# Shaping a Small Binder Against a DUF5043 Domain: Charge, Grease and Fit

The target is a DUF5043 domain-containing protein from the gut bacterium Bacteroides intestinalis, and the sequence shown may be one domain of it. The binder is a minibinder of 91 residues built mostly from strands. Every structure and every effect on binding described here is computed, read from a structure prediction model's assessment of the interface, and nothing has been measured.

Target: MLITLYNKENKWTYEDMIYKSTGKYYAPSIYEEKKLNPIIDDEYMTRKVLFIIDNAFTKDMTKQFGENELHTTMYLDPNTGKVVEVNFQFTTFSPYAQIPLSVYRNIEVQLKEKISYAPTKVGKQLNYIMLSWGQTPKGASEFSVVPSPSN

Starting binder: MRRRLRVLFIRVRAKPGPGGTTTVRIRVLVRDDDDNRIQPIFLEYTVTTPFAVEIDLDDDDDLTITVRDANGVVATVTFPDVEYSGEVEIR

The predicted pose of the binder on its target:
Amino acid sequence: MLITLYNKENKWTYEDMIYKSTGKYYAPSIYEEKKLNPIIDDEYMTRKVLFIIDNAFTKDMTKQFGENELHTTMYLDPNTGKVVEVNFQFTTFSPYAQIPLSVYRNIEVQLKEKISYAPTKVGKQLNYIMLSWGQTPKGASEFSVVPSPSN
Amino acid sequence: MRRRLRVLFIRVRAKPGPGGTTTVRIRVLVRDDDDNRIQPIFLEYTVTTPFAVEIDLDDDDDLTITVRDANGVVATVTFPDVEYSGEVEIR
Repeated sequence: MLITLYNKENKWTYEDMIYKSTGKYYAPSIYEEKKLNPIIDDEYMTRKVLFIIDNAFTKDMTKQFGENELHTTMYLDPNTGKVVEVNFQFTTFSPYAQIPLSVYRNIEVQLKEKISYAPTKVGKQLNYIMLSWGQTPKGASEFSVVPSPSN
Repeated sequence: MRRRLRVLFIRVRAKPGPGGTTTVRIRVLVRDDDDNRIQPIFLEYTVTTPFAVEIDLDDDDDLTITVRDANGVVATVTFPDVEYSGEVEIR
């Protein structure tokens, strides 16, 4: 059974992306994903997202994850590219179900505070922009370095 | 050179379609082994009732989605050489 952990104030967690003017689904094929990419790729921002998620867990917490991935979904405002909603997905029996809710709340707050992507022309036409990430968090280290901006 | 895909999740939803048909929409969440970004792939078919969506992972790690309806096979889609660790949701 799949669990979606989300803020009750979220409105997009269970909705599909649509083009606002027509109501048609945003549904790129595998061959269209680059052309219809809703954001301008940003390697620095992507590393920052992954670091925020990694750094939210202690090393002790991560010992139980094994190969299990945490799936994090961000919903961006299509005009500003800012993160407005976050959810997390994992199975009922996964080790992520045992993590205190405050860890996930901290990730949500940091993503909303620190992360944005520039929307493309396609992205600006959507009701929202969905970006999802899969990783096994590695946990905070005293030697971890916050990613620097490029240039 | 071959990139290995991870298939993480398959969602099947059915909605009323035109002319008394049913629209089946399938969302497959995938990523490459070396890319943390999860991409949605969408498949959409018009079917008659009764219909079925069959998901099979064979010995060569080929994941096949087959959509059948009262008239037979509507579609077959294969993702070659995948790592499948996901779940299926039918709504």

The target site mixes acidic and greasy surface. Asp16, Asp41 and Glu69 carry negative charge, while Leu2, Ile30, Leu50, Met130 and Trp133 offer hydrophobic patches. Loops around Tyr25 and Pro28 line one side, and the strand running from Met130 to Gly134 lies beside His71.

The starting binder meets the acids with arginines on its first two strands. The loop between its second and third strands, residues 36 to 38, sits against Leu50, Trp133 and Gly134. Each trial below substitutes residues in the parent, meaning the best design so far, and a design that improves on the parent replaces it.

## The loop between strands two and three

Trial 1 combines Arg31Tyr, Asn36Gln and Gln39Tyr. Predicted affinity decreases sharply, and the parent stays as it is. In the parent, Arg31 forms a salt bridge with the target's Glu69, Asn36 rests on Leu50 and hydrogen-bonds to Gly134 through both backbone and side chain, and Gln39 lies against Glu33. With the substitutions, the model no longer settles on a reliable arrangement, so there are no new contacts to read. One likely factor is that neutral tyrosine cannot replace the charge pairing with Glu69, though the trial does not separate the three changes.

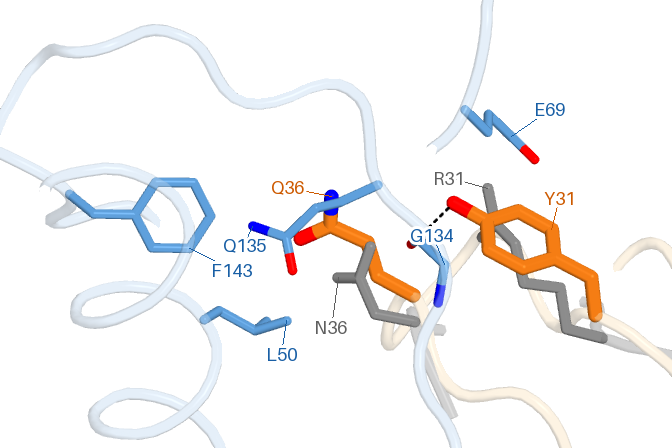
Arg31Tyr and Asn36Gln beside the target's Glu69, Leu50 and Gly134, with the old side chains in gray, the new ones in orange and the target's residues in blue. Only one of the repeated predictions is pictured each time, with dashes for its possible hydrogen bonds; the text counts only contacts that most of the models share.

Trial 2 brings together Arg25Tyr, Arg37Tyr and Ile38Lys. The modelled interface deteriorates badly, and the parent is kept. Before the change, Arg25 pairs with the target's Asp16 and lies on Tyr25, Arg37 pairs with Asp41 and covers Trp133, and Ile38 nestles among His71, Ser132, Trp133 and Gly134. Afterward the binding arrangement is again too uncertain to interpret. The tyrosines remove positive charge that faces acidic residues, which probably contributes.

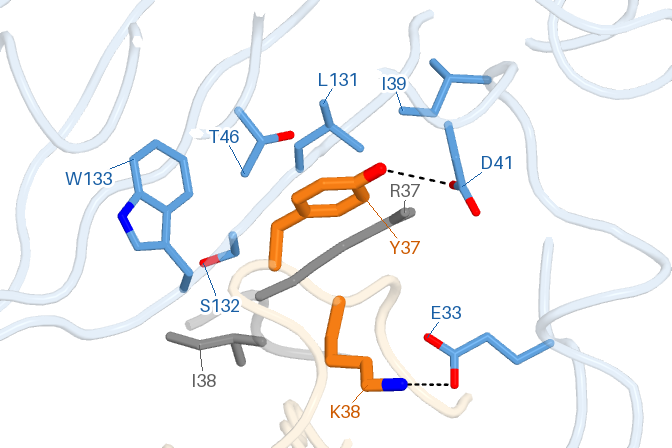
Arg37Tyr and Ile38Lys near the target's Asp41, Ser132 and Trp133.

Trial 3 tests Asn36Leu, Arg37Tyr and Ile38Asn. Here too predicted affinity falls by a large margin, leaving the parent in place. The contacts at stake are those already described: Asn36 with Leu50 and Gly134, Arg37 with Asn37, Asp41 and Trp133, and Ile38 with the strand around Trp133. No dependable pose replaces them. Asparagine at position 38 is smaller and more polar than isoleucine, so a poorer match to the greasy part of this surface is a reasonable guess, but the blame cannot be divided.

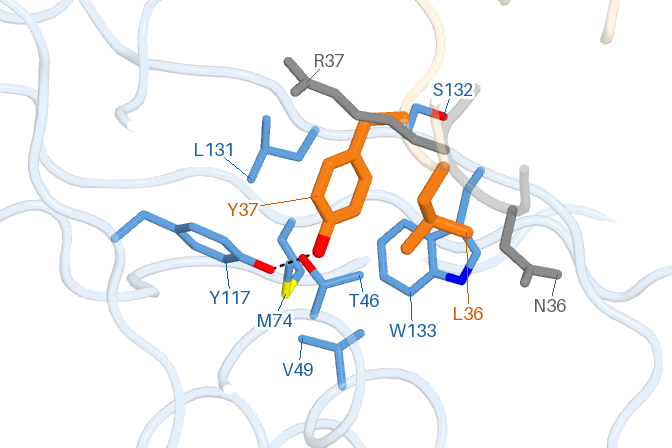
Arg37Tyr and Asn36Leu near the target's Trp133, Ser132 and Val49.

## The first strand, then the loop and its flanks

Trial 4 substitutes Arg6Met, Leu8Ile and Arg11Lys, all on the first strand. Predicted affinity is essentially unchanged, and the parent stays. Arg6 gives up its salt bridge with the target's Glu69, and Met6 only grazes that residue. Ile8 still lies against His71, as Leu8 does. Lys11 trades a salt bridge with Asp16 for a hydrogen bond to Gln89. Leucine and isoleucine are alike in size and greasiness, which fits the unchanged contact at position 8. The lost charge pairs carry no visible net cost in this combination.

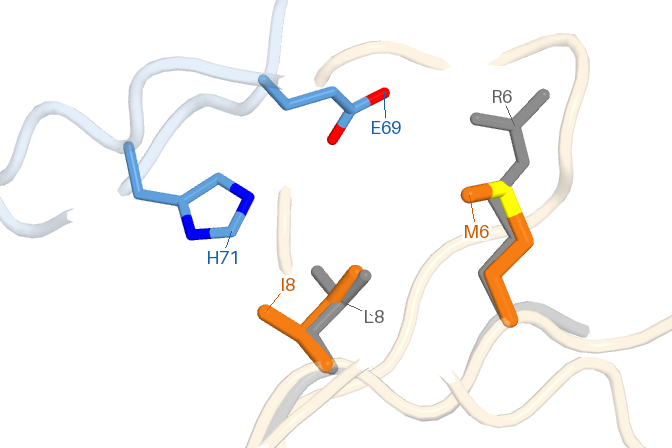
Arg6Met and Leu8Ile facing the target's Glu69 and His71.

Trial 5 joins Arg31Lys, Asn36Pro and Phe42Gly. The modelled interface improves, and this design becomes the parent. Lys31 keeps the salt bridge with the target's Glu69 and also lies against Gly134. Pro36 still covers Leu50 and keeps the backbone-to-backbone hydrogen bond with Gly134, giving up only the one made by the asparagine side chain. Gly42 loses the phenylalanine's cover over Ala27 and Pro28, but its backbone now hydrogen-bonds to the backbone of Pro28. Elsewhere, Arg25 gains a hydrogen bond to the backbone of Gly23, and Ile41 reaches Ser29. Lysine preserves the positive charge opposite Glu69, which probably helps this set hold together, but no single substitution can claim the gain.

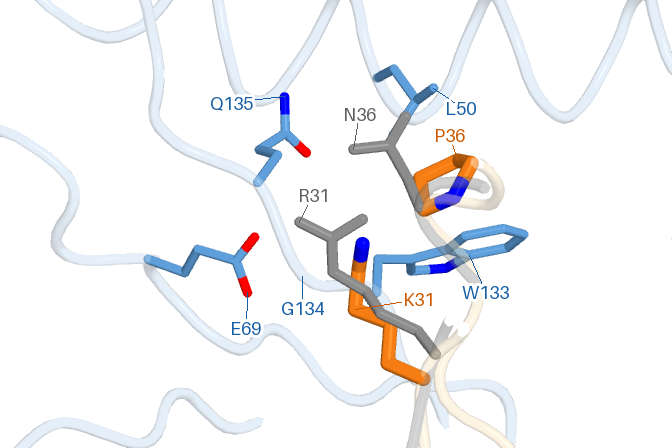
Asn36Pro and Arg31Lys against the target's Leu50, Glu69 and Gly134.

## The second strand and the proline beside it

Trial 6 makes one substitution, Leu29Phe, in the middle of the second strand. Predicted affinity increases, and the new design is carried forward. Leu29 makes only marginal contact with the target's Met130, whereas Phe29 lies firmly against it. Nearby, Phe9 reaches Gln89, and Arg27 both hydrogen-bonds to Tyr25 and stacks its side chain against it. The salt bridge between Arg11 and Asp16 disappears, yet the balance is still favorable. The larger aromatic ring likely covers more of the greasy methionine.

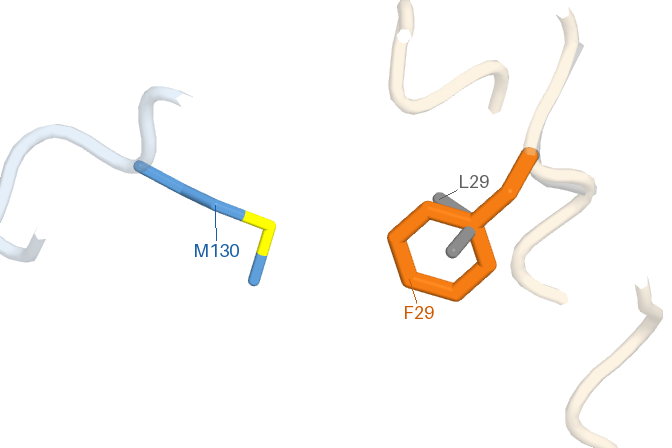
Leu29Phe facing the target's Met130.

Trial 7 applies Arg27Leu, Pro40Leu and Glu87Asn. The modelled interface deteriorates, so the parent remains. Arg27 had hydrogen-bonded to the target's Tyr25 and to the backbone of Tyr26; Leu27 merely grazes Tyr25 and Met130. Pro40 sits against Met17 and Met130, and Leu40 keeps only Met130. Glu87, which has slight contact with the target's first residues, becomes an asparagine with no lasting contact. Arg25 also loses Gly23, and Pro36 loses Trp133. Leucine cannot supply the polar contacts of arginine, a plausible part of the decline.

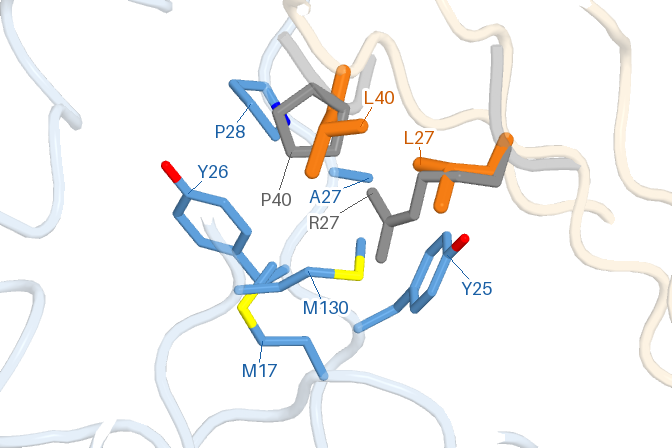
Arg27Leu and Pro40Leu near the target's Tyr25, Tyr26, Met17 and Met130.

## Positions away from the target, and Pro40 alone

Trial 8 changes Gly17Gln, Ala52Asp and Ile90Val. Predicted affinity stays level, and the parent is retained. None of these positions holds a lasting contact with the target, before or after. That offers a simple reading: substitutions this far from the interface have little direct influence on it, at least in this set.

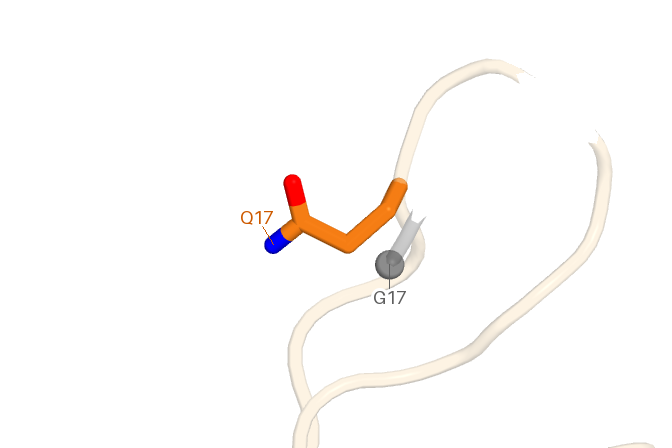
Gly17Gln, with no target residue close enough to be drawn.

Trial 9 tests Pro40Leu by itself. The predicted loss is large, and the parent stands. Leu40 keeps its contact with the target's Met130 but loses Met17. The neighboring Arg27, itself unaltered, drops its contacts with Tyr25 and its hydrogen bond to the backbone of Tyr26. Because this is the only change, the loss belongs to position 40. Both residues are hydrophobic, so greasiness alone does not explain it; the difference in shape may disturb the neighborhood. Trial 7 contains the same change and declines less, so its other substitutions may partly offset the damage.

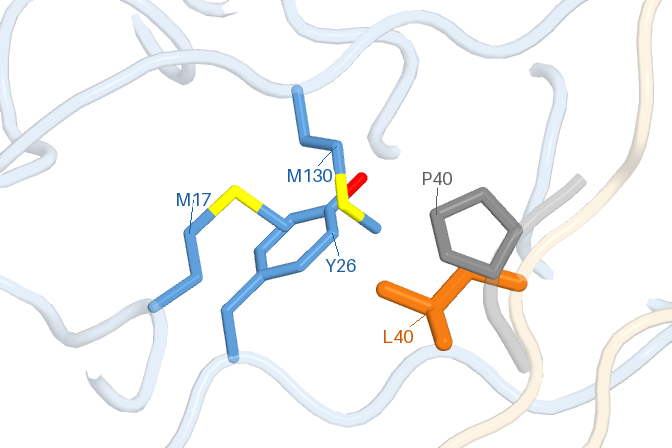
Pro40Leu near the target's Met17, Tyr26 and Met130.

## The first strand's edge, the chain end and the loop

Trial 10 is the single substitution Phe9Leu. Predicted affinity holds steady, and the parent is unchanged. Phe9 touches the target's Leu2 and Gln89, while Leu9 keeps Leu2 and lets Gln89 go. A smaller hydrophobic side chain apparently suffices against Leu2.

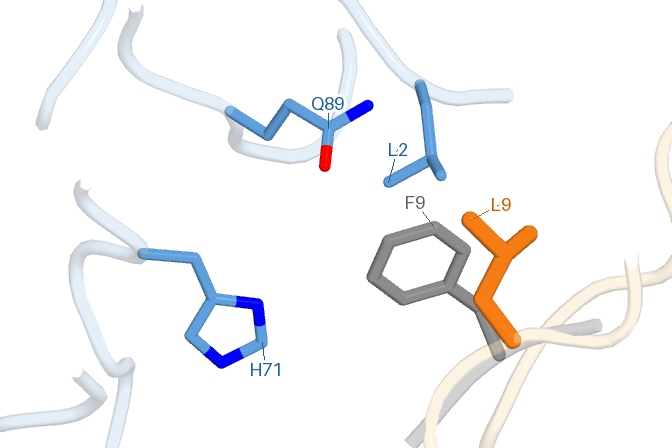
Phe9Leu beside the target's Leu2, His71 and Gln89.

Trial 11 pairs Arg27Leu and Pro40Leu with Arg91Gln at the end of the chain. The modelled interface worsens, and the parent is kept. As before, Leu27 loses the hydrogen bonds to the target's Tyr25 and Tyr26, and Leu40 loses Met17. Gln91 still rests on Tyr14 but no longer hydrogen-bonds to it. Arg11 and Lys15 gain salt bridges with Asp16, and Arg13 gains a hydrogen bond to the backbone of Glu15. Against that, Arg25 loses Gly23, Pro36 loses Trp133 and Phe79 loses Ile30. The new charge pairs evidently do not compensate, and Pro40Leu, harmful alone in trial 9, is a probable contributor.

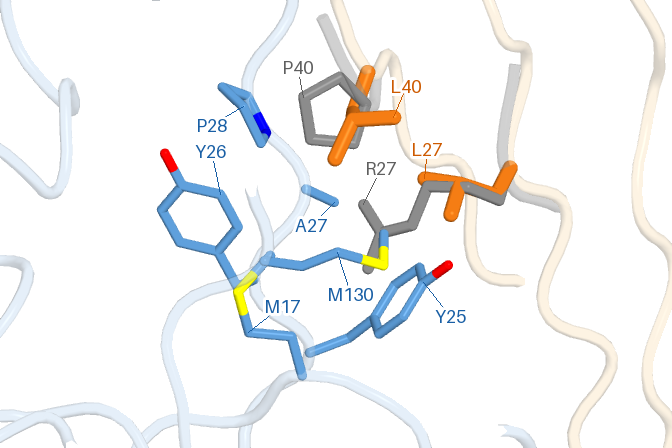
Arg27Leu and Pro40Leu near the target's Tyr25, Tyr26, Met17 and Met130.

Trial 12 combines Phe9Tyr, Lys15Phe and Ile38Glu. Predicted affinity decreases, and the parent holds. On paper the contacts look generous: Tyr9 adds a hydrogen bond to the target's Gln89 and touches His71, and Glu38 hydrogen-bonds to His71 and to the backbone of Gly134 while keeping its backbone pairing with Ser132. Phe15 grazes Asp16 much as Lys15 does. The losses lie nearby, where Pro36 leaves Trp133, Pro40 leaves Met17, and Arg13 releases the backbone of Tyr14. Placing a charged side chain where a greasy one sat may cost more than the new hydrogen bonds return.

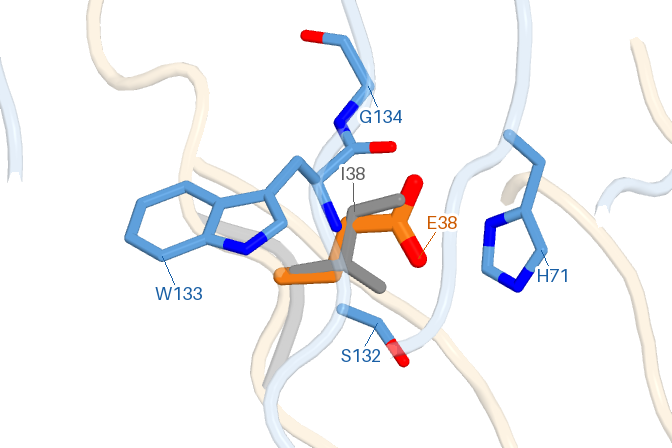
Ile38Glu among the target's His71, Ser132, Trp133 and Gly134.

## The third strand and the far loops

Trial 13 introduces Gln39Asn, Gly42Leu and Glu87Tyr. Predicted affinity drops steeply, and the parent remains. Gln39 lies against the target's Glu33, Gly42 hydrogen-bonds backbone to backbone with Pro28, and Glu87 has only slight contact. The altered design yields no trustworthy pose, so the cause stays open. Bulk at position 42 is not a sufficient explanation, since the starting design carries phenylalanine there.

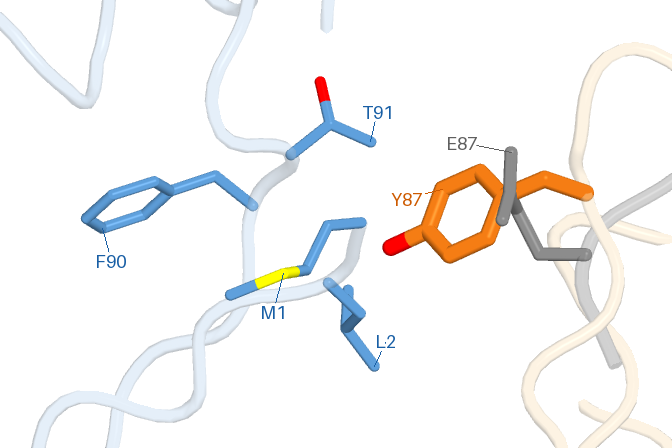
Glu87Tyr near the target's Met1, Leu2 and Thr91.

Trial 14 sets Phe9Leu alongside Gly20Asn and Val77Thr. The modelled interface improves, and this design becomes the parent. Leu9 again keeps the target's Leu2 and loses Gln89, while positions 20 and 77 have no lasting contact with the target in either version. The contacts do not explain the gain. Phe9Leu alone is neutral in trial 10, from the same parent, so the benefit depends on one or both of the other substitutions, perhaps together with Leu9.

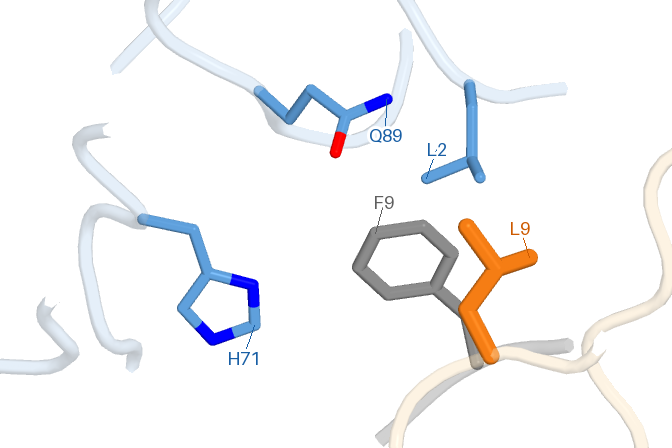
Phe9Leu beside the target's Leu2, His71 and Gln89.

## The loop again, Glu69 and the chain end

Trial 15 tries Arg37Gln, Ile38Met and Pro80Ala. Predicted affinity goes down, and the parent is retained. Arg37 pairs with the target's Asp41, hydrogen-bonds to Asn37 and covers Ile39 and Trp133; Gln37 keeps only Trp133. Met38 holds most of isoleucine's contacts but loses Gly134, and Ala80 loses a marginal touch on Ile30 and Tyr31. Leu9 shifts from Leu2 to His71, Arg27 no longer hydrogen-bonds to Tyr25, and Pro40 leaves Met17. Neutral glutamine cannot form the salt bridge with Asp41, which likely accounts for some of the loss.

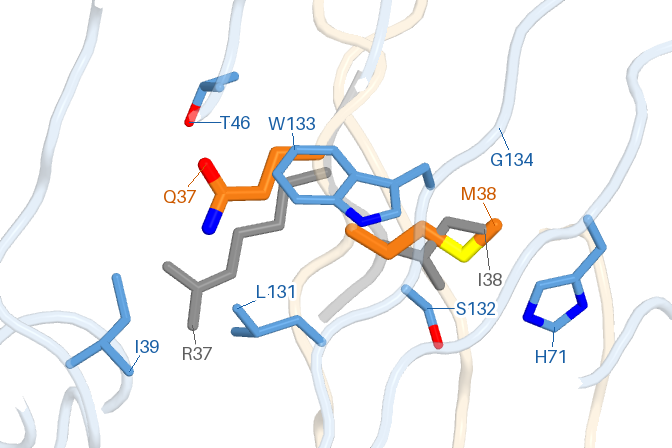
Ile38Met and Arg37Gln near the target's Ile39, Ser132, Trp133 and Gly134.

Trial 16 isolates position 31 with Lys31Tyr. The modelled interface deteriorates, and the parent stays. Tyr31 still hydrogen-bonds to the target's Glu69, but the salt bridge is gone, as is the contact with Gly134. A hydrogen bond from a neutral side chain seems a weaker answer to this acid than a positive charge.

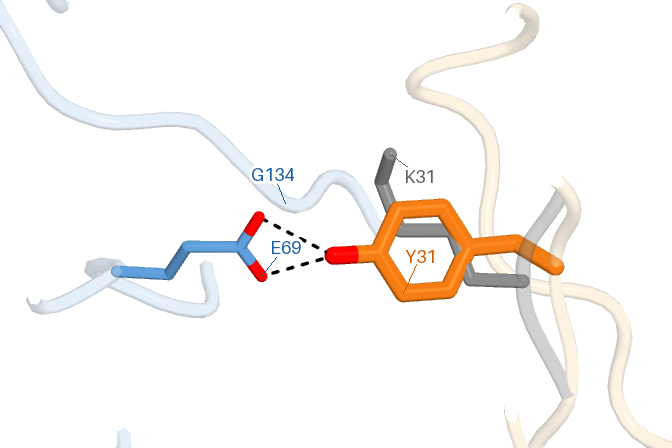
Lys31Tyr facing the target's Glu69 and Gly134.

Trial 17 returns to the chain end with Arg91Gln alone. Predicted affinity does not move appreciably, and the parent is kept. Both side chains only skim the target's Tyr14, so there is little contact here to gain or lose.

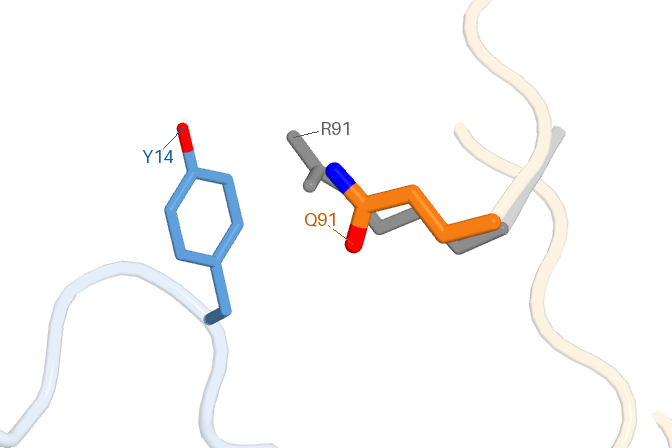
Arg91Gln near the target's Tyr14.

## The assembled interface

The best design overall is the one from trial 14, and its predicted affinity is far higher than that of the starting binder. It carries Phe9Leu, Gly20Asn, Leu29Phe, Arg31Lys, Asn36Pro, Phe42Gly and Val77Thr.

Final binder: MRRRLRVLLIRVRAKPGPGNTTTVRIRVFVKDDDDPRIQPIGLEYTVTTPFAVEIDLDDDDDLTITVRDANGVVATTTFPDVEYSGEVEIR

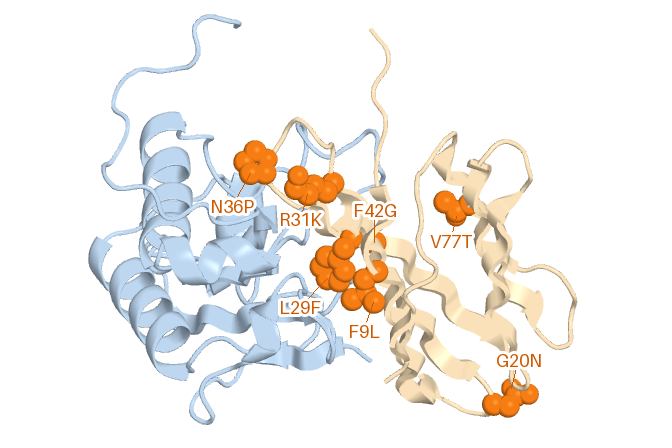
The whole final complex, with the target in pale blue, the binder in pale orange and the side chains that differ from the start as orange spheres.

## What this target wants from a binder

The predictions favor positive charge opposite the target's acids. Position 31 gives the clearest case: lysine serves well against Glu69, and tyrosine is worse even alone. Arginines at 25 and 37 face Asp16 and Asp41, and every set that neutralizes either one declines, though always alongside other changes. Not every charge pair matters equally, since the set that removes those of Arg6 and Arg11 is neutral.

Greasy contacts need the right shape. Phenylalanine at 29 suits Met130, leucine at 9 is enough for Leu2, and proline at 40 should stay, because leucine there is costly by itself. Isoleucine at 38 is the safest choice beside Trp133: lysine, asparagine, glutamate and methionine all appear in losing sets, although none is tested alone.

At 36, proline belongs to an improving set, while glutamine and leucine belong to failing ones. Glycine at 42 works with its backbone against Pro28, and leucine there appears only in a failing set. Gln39 is best left alone for now, with the same caution about combined changes. Position 91 tolerates glutamine, so effort is better spent elsewhere. Finally, the gain that arrives with changes at 20 and 77 is a reminder that contacts do not explain everything.